# Reading a binder interface on DNA polymerase III subunit chi

A tryptophan sits on a helix of our target, DNA polymerase III subunit chi from Oceanospirillales, with acidic residues nearby and a loop bearing phenylalanine and histidines just beyond. Against this site we set a 90-residue minibinder. Every structure here comes from a model, and every effect on binding is estimated from those structures, with nothing measured.

Target sequence: MTRIDFHILSCTGFNEAAHYVCRLTEKAWAAGHSVLIYCDEDWLQGLDEHLWSFRPDAFVPHHPLSDGETRVNLTCSEDCGGHHDVLISLAHQQPPHFSRFNRLIEVVFEAPELKAAKRAHYRFYQERGYPLQNQRV

Starting binder: GSSNVKLSPKEEKVVEKALEITRKVIGEDYPVEHQAGPGGIVKFGVETKDPEKHKPIAFAITIDENDPEKNEISLKEIEKELFEKKKLLQ

Predicted complex (target, then binder):
Amino acid sequence: MTRIDFHILSCTGFNEAAHYVCRLTEKAWAAGHSVLIYCDEDWLQGLDEHLWSFRPDAFVPHHPLSDGETRVNLTCSEDCGGHHDVLISLAHQQPPHFSRFNRLIEVVFEAPELKAAKRAHYRFYQERGYPLQNQRV
Amino acid sequence: GSSNVKLSPKEEKVVEKALEITRKVIGEDYPVEHQAGPGGIVKFGVETKDPEKHKPIAFAITIDENDPEKNEISLKEIEKELFEKKKLLQ
């Protein structure tokens, strides 16, 4: 059963949240995991650029999923490719195929519409009995 | 986006040489990955099986497909860098 964690950031903007997603992805990648990052369409290019540049000595190989499946992919669509391990969601929409994954991490930052969306995601998972944890980061 | 850069055949030959150097210095027990980005930059990473005990090895080369001599100098510098960084695996 998918383990679901909500990571609650104190920042108010995408750039700081994207940097956090990069660090989280790097940790998972270094530990041998595959990662799919699900995000709003408007955020995909920014996350892609952040993953390349967030630290000069970082190495997190990645592609948009539309460009081919690799250990780390980004998507704004319902297509998950062959990913089944770690799903990171920085999106207003609930990831539609989250239950295929071992772990879902919902990333929330201080933006009213995103917080409202993530509260709805939380209630959905809670009502269905998924293992849920929260942490402020 | 920056993650979608395709390498020319000449650039791929330089990358293959860098991978050969990495296998020679580090050994074949650690998988090595790479990704091309803007400006002719290719990043490489040695995937560690125990990240709590080993610092990841990452390095980069800037490839100029029109300057093979510069690329050969860069490959020599990578070999030197890898010998220094190999100590992090021990």
């Amino acid at each position: 059963m998918t383990r679901i964690d909500f990571h609650i950031l104190s920042c108010t903007g995408f750039n700081e949240a994207a940097h956090y997603v990069c660090r989280l992805t790097e940790k998972a990648w270094a530990a041998g995991h595959s990662v799919l990052i699900y995000c709003d369409e408007d955020w995909l290019q920014g996350l892609d650029e952040h993953l390349w540049s967030f630290r000069p000595d970082a190495f997190v190989p990645h592609h948009p999923l539309s460009d081919g499946e690799t250990r780390v992919n980004l998507t704004c669509s319902e297509d998950c490719g062959g990913h089944h391990d770690v799903l990171i969601s920085l999106a207003h929409q609930q990831p539609p195929h989250f239950s295929r994954f071992n772990r879902l991490i919902e990333v929330v930052f201080e933006a009213p519409e995103l917080k409202a969306a993530k509260r709805a995601h939380y209630r959905f998972y809670q009502e269905r009995g998924y293992p849920l944890q929260n942490q402020r980061v | 986006g920056s993650s979608n850069v395709k390498l020319s055949p000449k650039e791929e030959k330089v990358v293959e040489k860098a991978l050969e150097i990495t296998r020679k210095v580090i050994g074949e027990d650690y998988p090595v990955e790479h990704q091309a980005g803007p400006g002719g930059i290719v990043k490489f990473g040695v995937e560690t099986k125990d990240p709590e005990k080993h610092k990841p090895i990452a390095f980069a080369i800037t490839i100029d497909e029109n300057d093979p001599e510069k690329n050969e100098i860069s490959l020599k510098e990578i070999e030197k860098e890898l010998f220094e960084k190999k100590k992090l695996l021990q």

That tryptophan is target W52. The binder's Q35 and P38, on its first strand, and I41 and K43, on its second, all rest against it. Each mutant is built from the incumbent, the best design so far, and compared with it. Substitutions always refer to the binder.

## P38N

After P38N, does the binder hold the target more or less avidly?

Prediction: apparently neither; binding looks unchanged. Binder P38 leans on target W52, whereas asparagine finds no lasting partner. The proline's contact seems dispensable, and the incumbent stays.

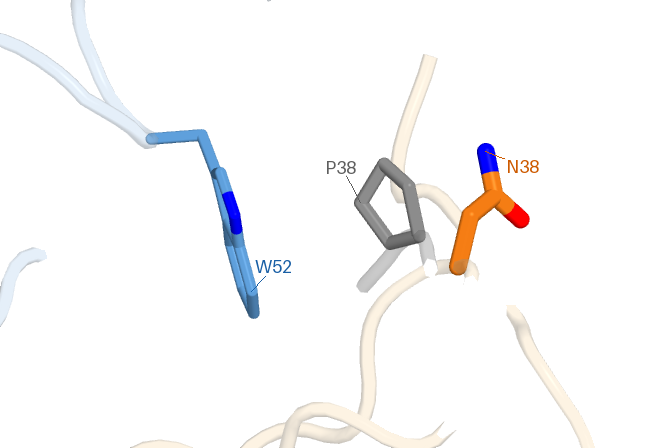
P38N beside target W52, with the old side chain gray, the new one orange and target residues blue. Dashes in these pictures mark polar contacts in a single prediction; only those that persist from model to model count as bonds in the text.

## A36F

Does A36F do anything to binding at all?

Prediction: yes, it weakens it. Binder A36, on the first strand, only grazes target W52. With phenylalanine there, the complex cannot be modelled reliably, so any crowding by the ring is conjecture. Alanine stays.

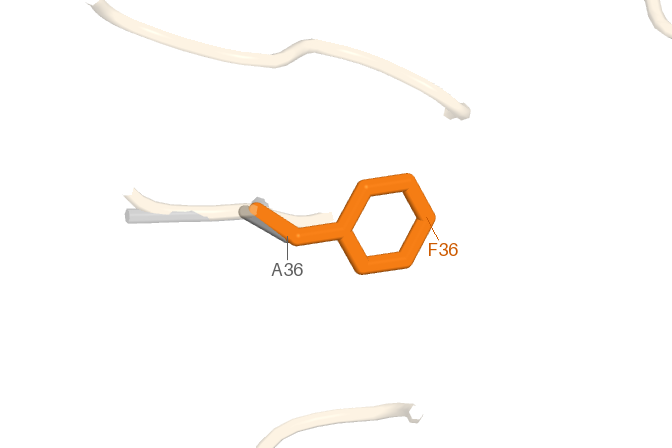
A36F, with no target residue near enough to draw.

## Q35R

Does the Q35R mutant bind more tightly than the incumbent?

Prediction: yes, far more tightly. Glutamine lies against target W52 and P61 and hydrogen-bonds to the H62 backbone. Arginine keeps that bond and adds a salt bridge to target D48, a backbone hydrogen bond with W52, a further bond to H62 and packing on F59. Its long stem and charged tip plausibly suit a patch that is both aromatic and acidic.

Binder S3 lets go of target H62 and H63, but binder K43 gains bonds to the backbone of target R55 and A58. Q35R is carried forward.

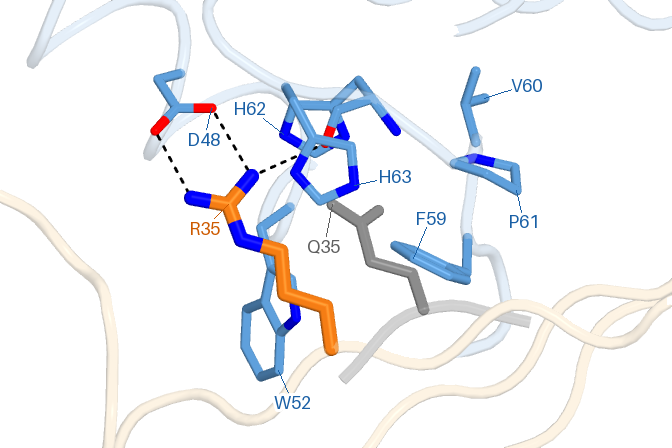
Q35R among target D48, W52, F59, P61, H62 and H63.

## R35L+F44L+E47D+P56S

Is this mutant predicted to bind more strongly?

Prediction: no, it appears to bind more weakly. Leucine 35 covers target W52, F59 and P61 but cannot make arginine's polar bonds. Binder 44 skims F59 either way. In the binder's loop, D47 loses glutamate's links to target W29 and R71, and S56 loses proline's packing on W29 and A30. The binder shifts, the blame cannot be divided, and the incumbent stands.

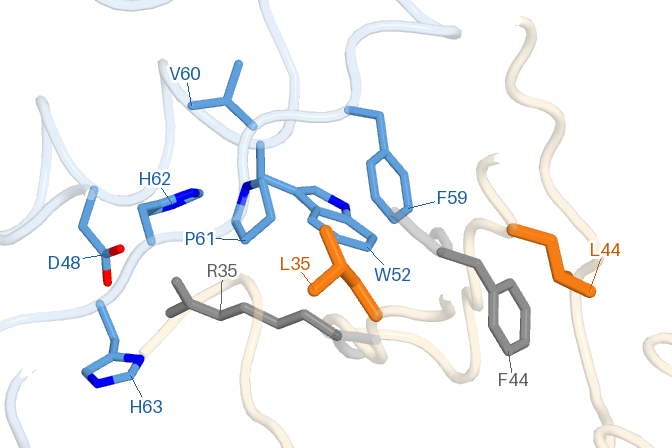
R35L+F44L with target D48, W52, F59 and H62.

## K43R

Is binding better after K43R, or not?

Prediction: not; it is far worse. Lysine lies along target W52 and F59 and hydrogen-bonds to the backbone of target W52, R55 and A58. Arginine keeps the charge and packing, but only the W52 bond. Binder R35 and P38 also lose contacts with W52. Perhaps lysine's compact amino group fits among these backbone oxygens where a broad, flat guanidinium cannot. Lysine stays.

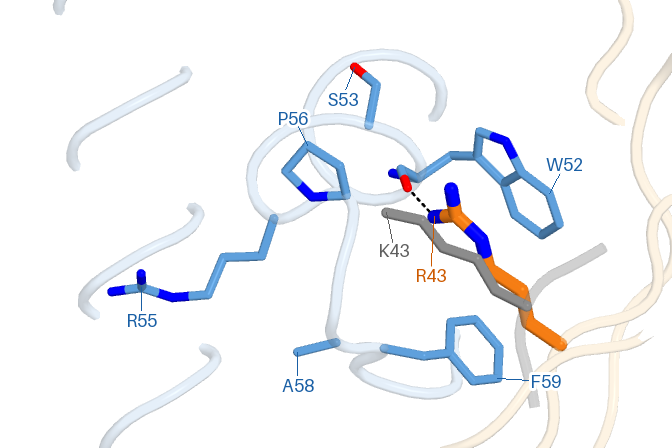
K43R with target W52, R55, A58 and F59.

## E33V+A36V+P38Y+A58V

After these substitutions, is the target bound more or less avidly?

Prediction: much less avidly, it seems. In the incumbent, binder E33 touches target P61, binder A36 and P38 lie by W52, and binder A58, on the third strand, meets target A58 and F59. The mutant has no dependable placement, so its contacts cannot explain the loss. We discard it.

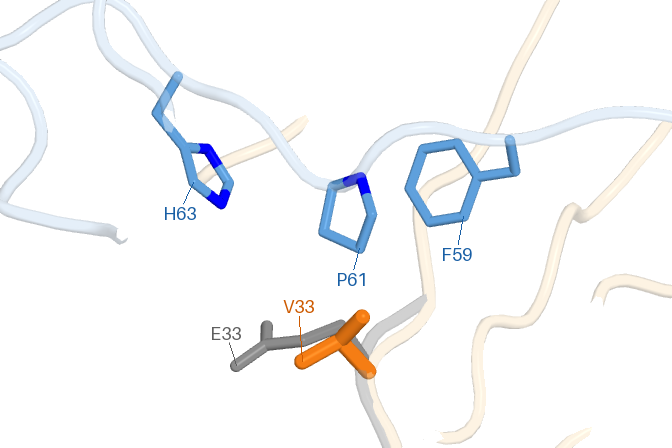
E33V, with the mutant laid onto the earlier design's pose, beside target F59, P61 and H63.

## N4I

Does N4I change binding at all?

Prediction: yes, it strengthens it. Asparagine, in the binder's N-terminal loop, has no regular partner. Isoleucine settles against target E49 and W52, probably burying more of the tryptophan under a nonpolar group. Binder E33 also gains a hydrogen bond to target H63, while some packing around target W29 fades. This mutant becomes the incumbent.

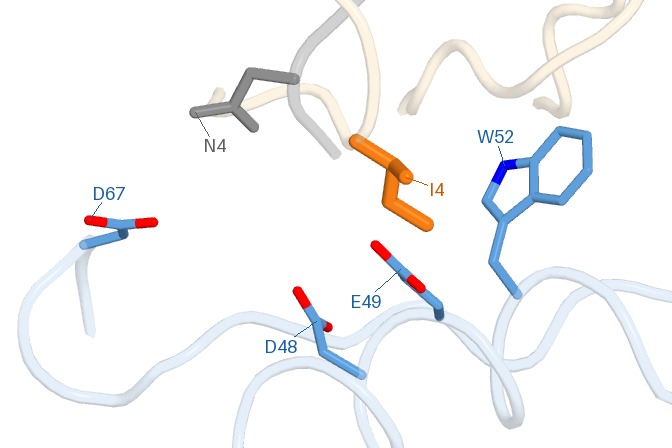
N4I near target D48, E49, W52 and D67.

## K43L

Does K43L bind more tightly than the incumbent?

Prediction: no; binding is far weaker. Leucine still touches target W52 and F59, and adds P61, but its side chain offers nothing to the backbone oxygens that lysine engages. The binder shifts, and its I4 leaves W52. Nonpolar contact alone appears insufficient here, so we keep lysine.

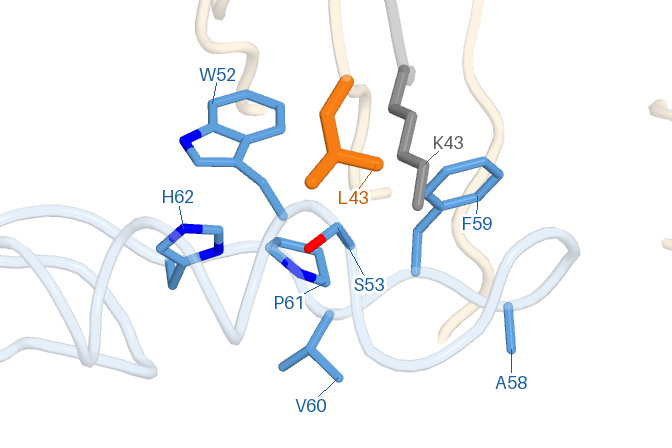
K43L with target W52, A58, F59 and P61.

## R35E+E47R+P56Y+A58G

Is this combination expected to bind more strongly?

Prediction: no, more weakly. Glutamate 35 touches target W52 and P61 but forfeits the D48 salt bridge. Arginine 47 puts a positive charge beside target R71, formerly its salt-bridge partner, and glycine 58 gives up packing on F59. Tyrosine 56 gains contacts, including hydrogen bonds to target E26 and R55, as the binder moves. The charge reversals may outweigh those gains, though neither is tested alone. The incumbent remains.

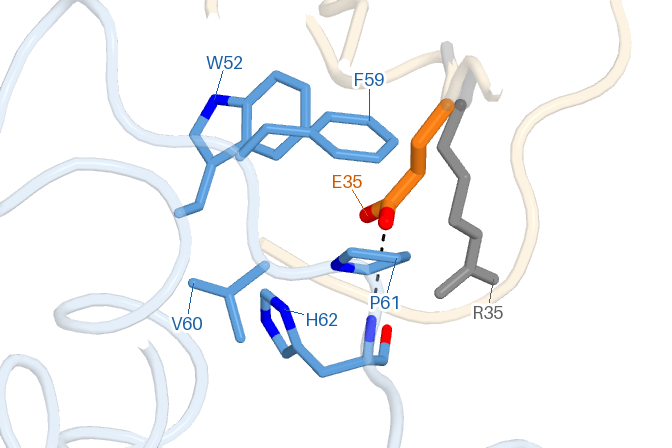
R35E, with the old binder laid onto the new pose, near target W52, F59, P61 and H62.

## H54F

Is binding better after H54F, or not?

Prediction: not better; about the same. Neither histidine nor phenylalanine at this binder loop position keeps in touch with the target, which fits a neutral result. The substitution is not adopted.

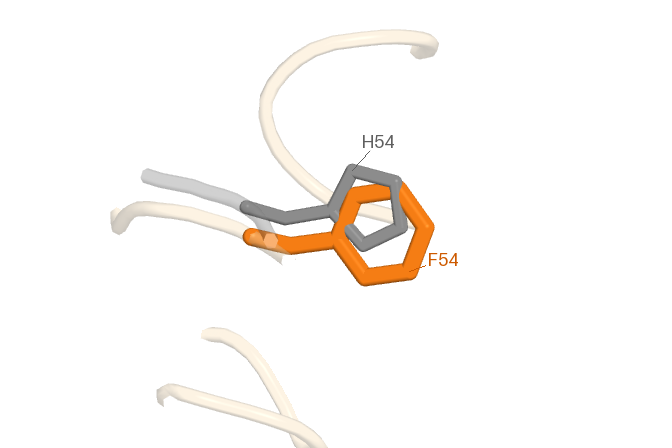
H54F, with no target residue within drawing distance.

## E28D+H34Y+R35Q+E52K

After these changes, does the binder grip more or less avidly?

Prediction: far less avidly, it seems. Binder 28 stays clear of the target, 34 still brushes F59, and the new K52 merely grazes target A31. Glutamine 35 retains the bond to the target's H62 backbone but loses the D48 salt bridge, and the binder shifts. R35Q is the likeliest cause, though it has company here. Nothing is kept.

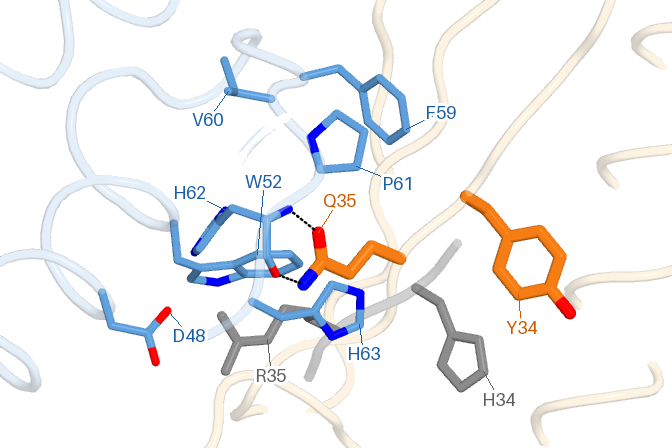
H34Y+R35Q with target D48, W52, F59 and H62.

## K43Y

Does K43Y have any effect on binding?

Prediction: yes, it weakens it greatly. Tyrosine rests on target W52 and S53, lysine's backbone bonds vanish, and the binder docks differently. Like arginine and leucine, it fails to reproduce lysine's bonding pattern, the probable common cause. Lysine stays.

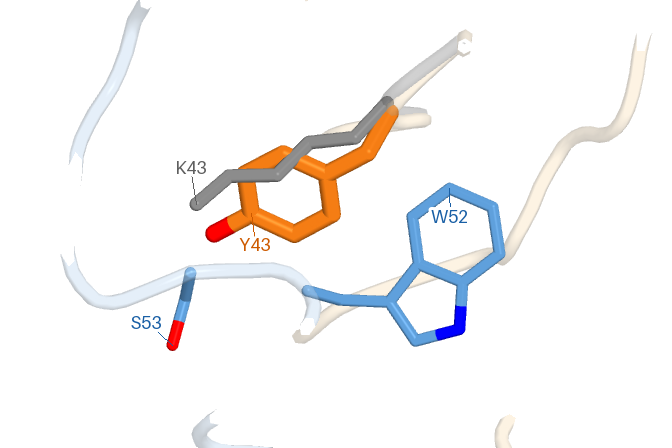
K43Y, with the old binder laid onto the new pose, beside target W52 and S53.

## H54F+A58T+A60V+L88Q

Does this mutant bind more tightly than the incumbent?

Prediction: yes, more tightly. On the binder's third strand, T58 meets target F59 as alanine did, and V60 newly brushes target D57 and A58. Binder F54 and Q88, the latter on the second helix, make no persistent contact. Elsewhere, binder E33 gains target T70, and binder P51 gains G32 and R71.

Threonine and valine favor strands and may steady the sheet, but the contacts do not clearly explain the gain. H54F alone is predicted to be neutral, and the others are not isolated. All four go forward.

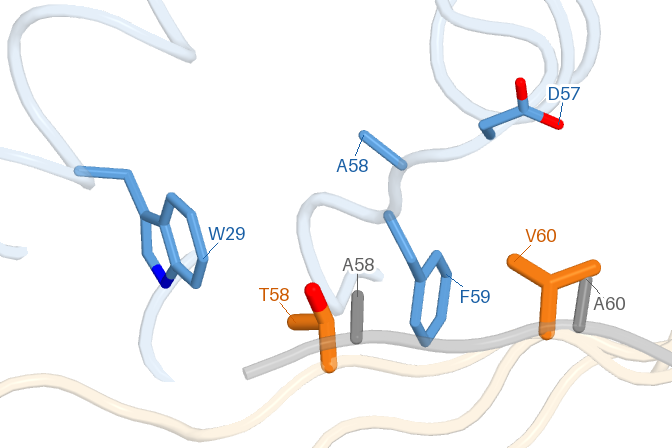
A58T+A60V near target W29, D57, A58 and F59.

## R35Q+P51S+T58Y+F83E

Is this set predicted to strengthen binding?

Prediction: no, binding appears much weaker. Glutamine 35 again loses target D48. Serine 51 trades packing on target G32 and R71 for a bond to the A30 backbone, tyrosine 58 adds W29 to its F59 contact, and helix position 83 stays out of the interface. The binder slides, pulling its I4 off target E49 and W52. The incumbent holds.

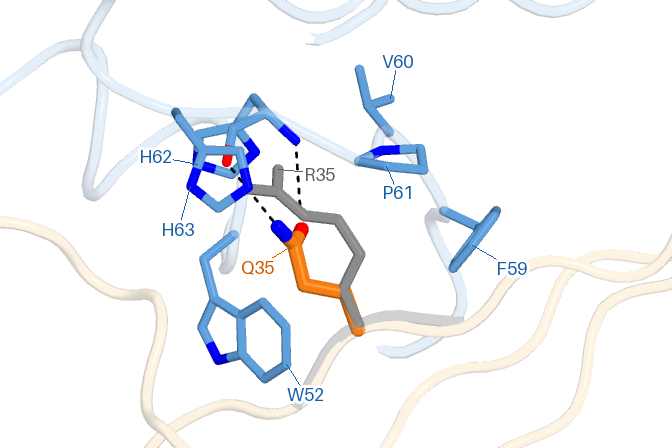
R35Q, with the old binder laid onto the new pose, near target W52, F59, H62 and H63.

## R35Q

Is binding better after R35Q alone, or not?

Prediction: not; it is far worse. Glutamine keeps a hold on target W52 and the H62 backbone, but the D48 salt bridge and arginine's other hydrogen bonds disappear. The binder shifts, and its I4 again leaves target E49 and W52. This substitution could by itself account for the predicted losses in the combinations containing it. Arginine stays.

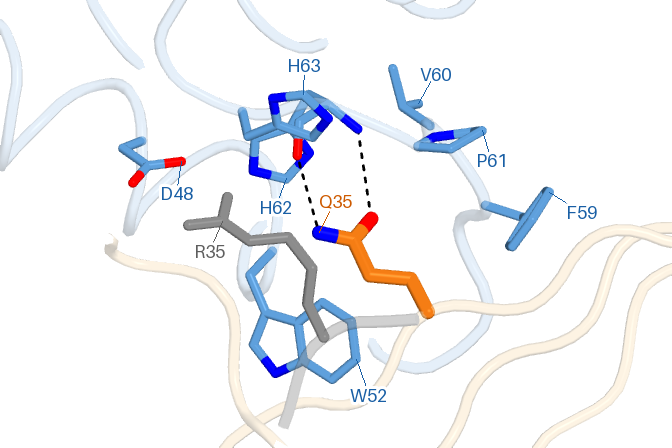
R35Q among target D48, W52, F59, H62 and H63.

## R35K+A36V+P38F+F44V

After these substitutions, is binding more or less avid?

Prediction: much less avid, it seems. Lysine 35 preserves the salt bridge to target D48 and the bond to the H62 backbone, but drops arginine's other hydrogen bonds. Phenylalanine 38 loses target W52, while valines 36 and 44 remain marginal contacts. Keeping the salt bridge does not rescue this combination, though we cannot single out lysine. The incumbent stays.

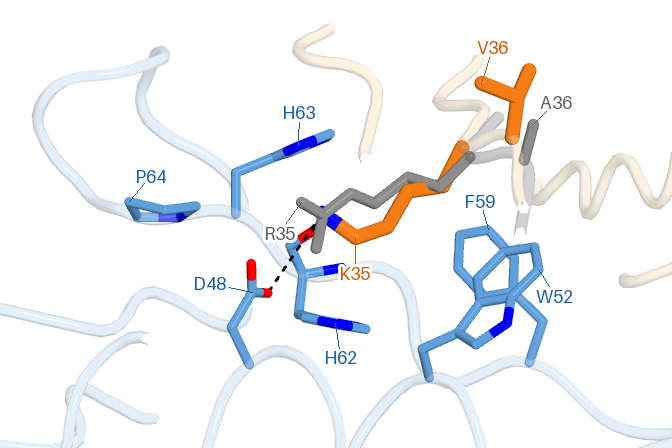
R35K+A36V with target D48, W52, F59, H62 and H63.

## What does this target want?

The best design carries N4I+Q35R+H54F+A58T+A60V+L88Q. Its interface is modelled with confidence, and it is predicted to bind far better than the start.

Final binder: GSSIVKLSPKEEKVVEKALEITRKVIGEDYPVEHRAGPGGIVKFGVETKDPEKFKPITFVITIDENDPEKNEISLKEIEKELFEKKKQLQ

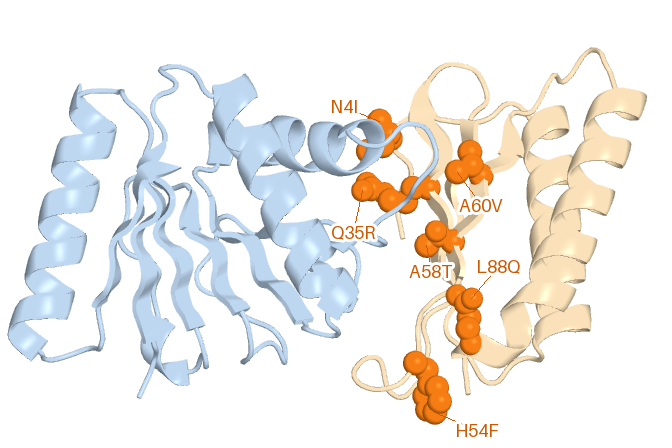
The whole final complex, with the target pale blue, the binder pale orange and side chains that differ from the start as orange spheres.

The predictions favor surrounding target W52 with side chains that combine packing and well-placed polar bonds. Binder 35 wants arginine, reaching target D48 and H62. Binder 43 wants lysine, lying along target W52 and F59 and bonding to the backbone of target W52, R55 and A58. At binder 4, nonpolar isoleucine is preferred to asparagine.

Binder E47, paired with target R71, and binder T58 and V60 belong to the favored design, although their individual worth is untested. Binder 38 tolerates asparagine, and 54 takes histidine or phenylalanine. The predictions argue against phenylalanine at 36, glutamine at 35, and arginine, leucine or tyrosine at 43, where even keeping the positive charge is not enough.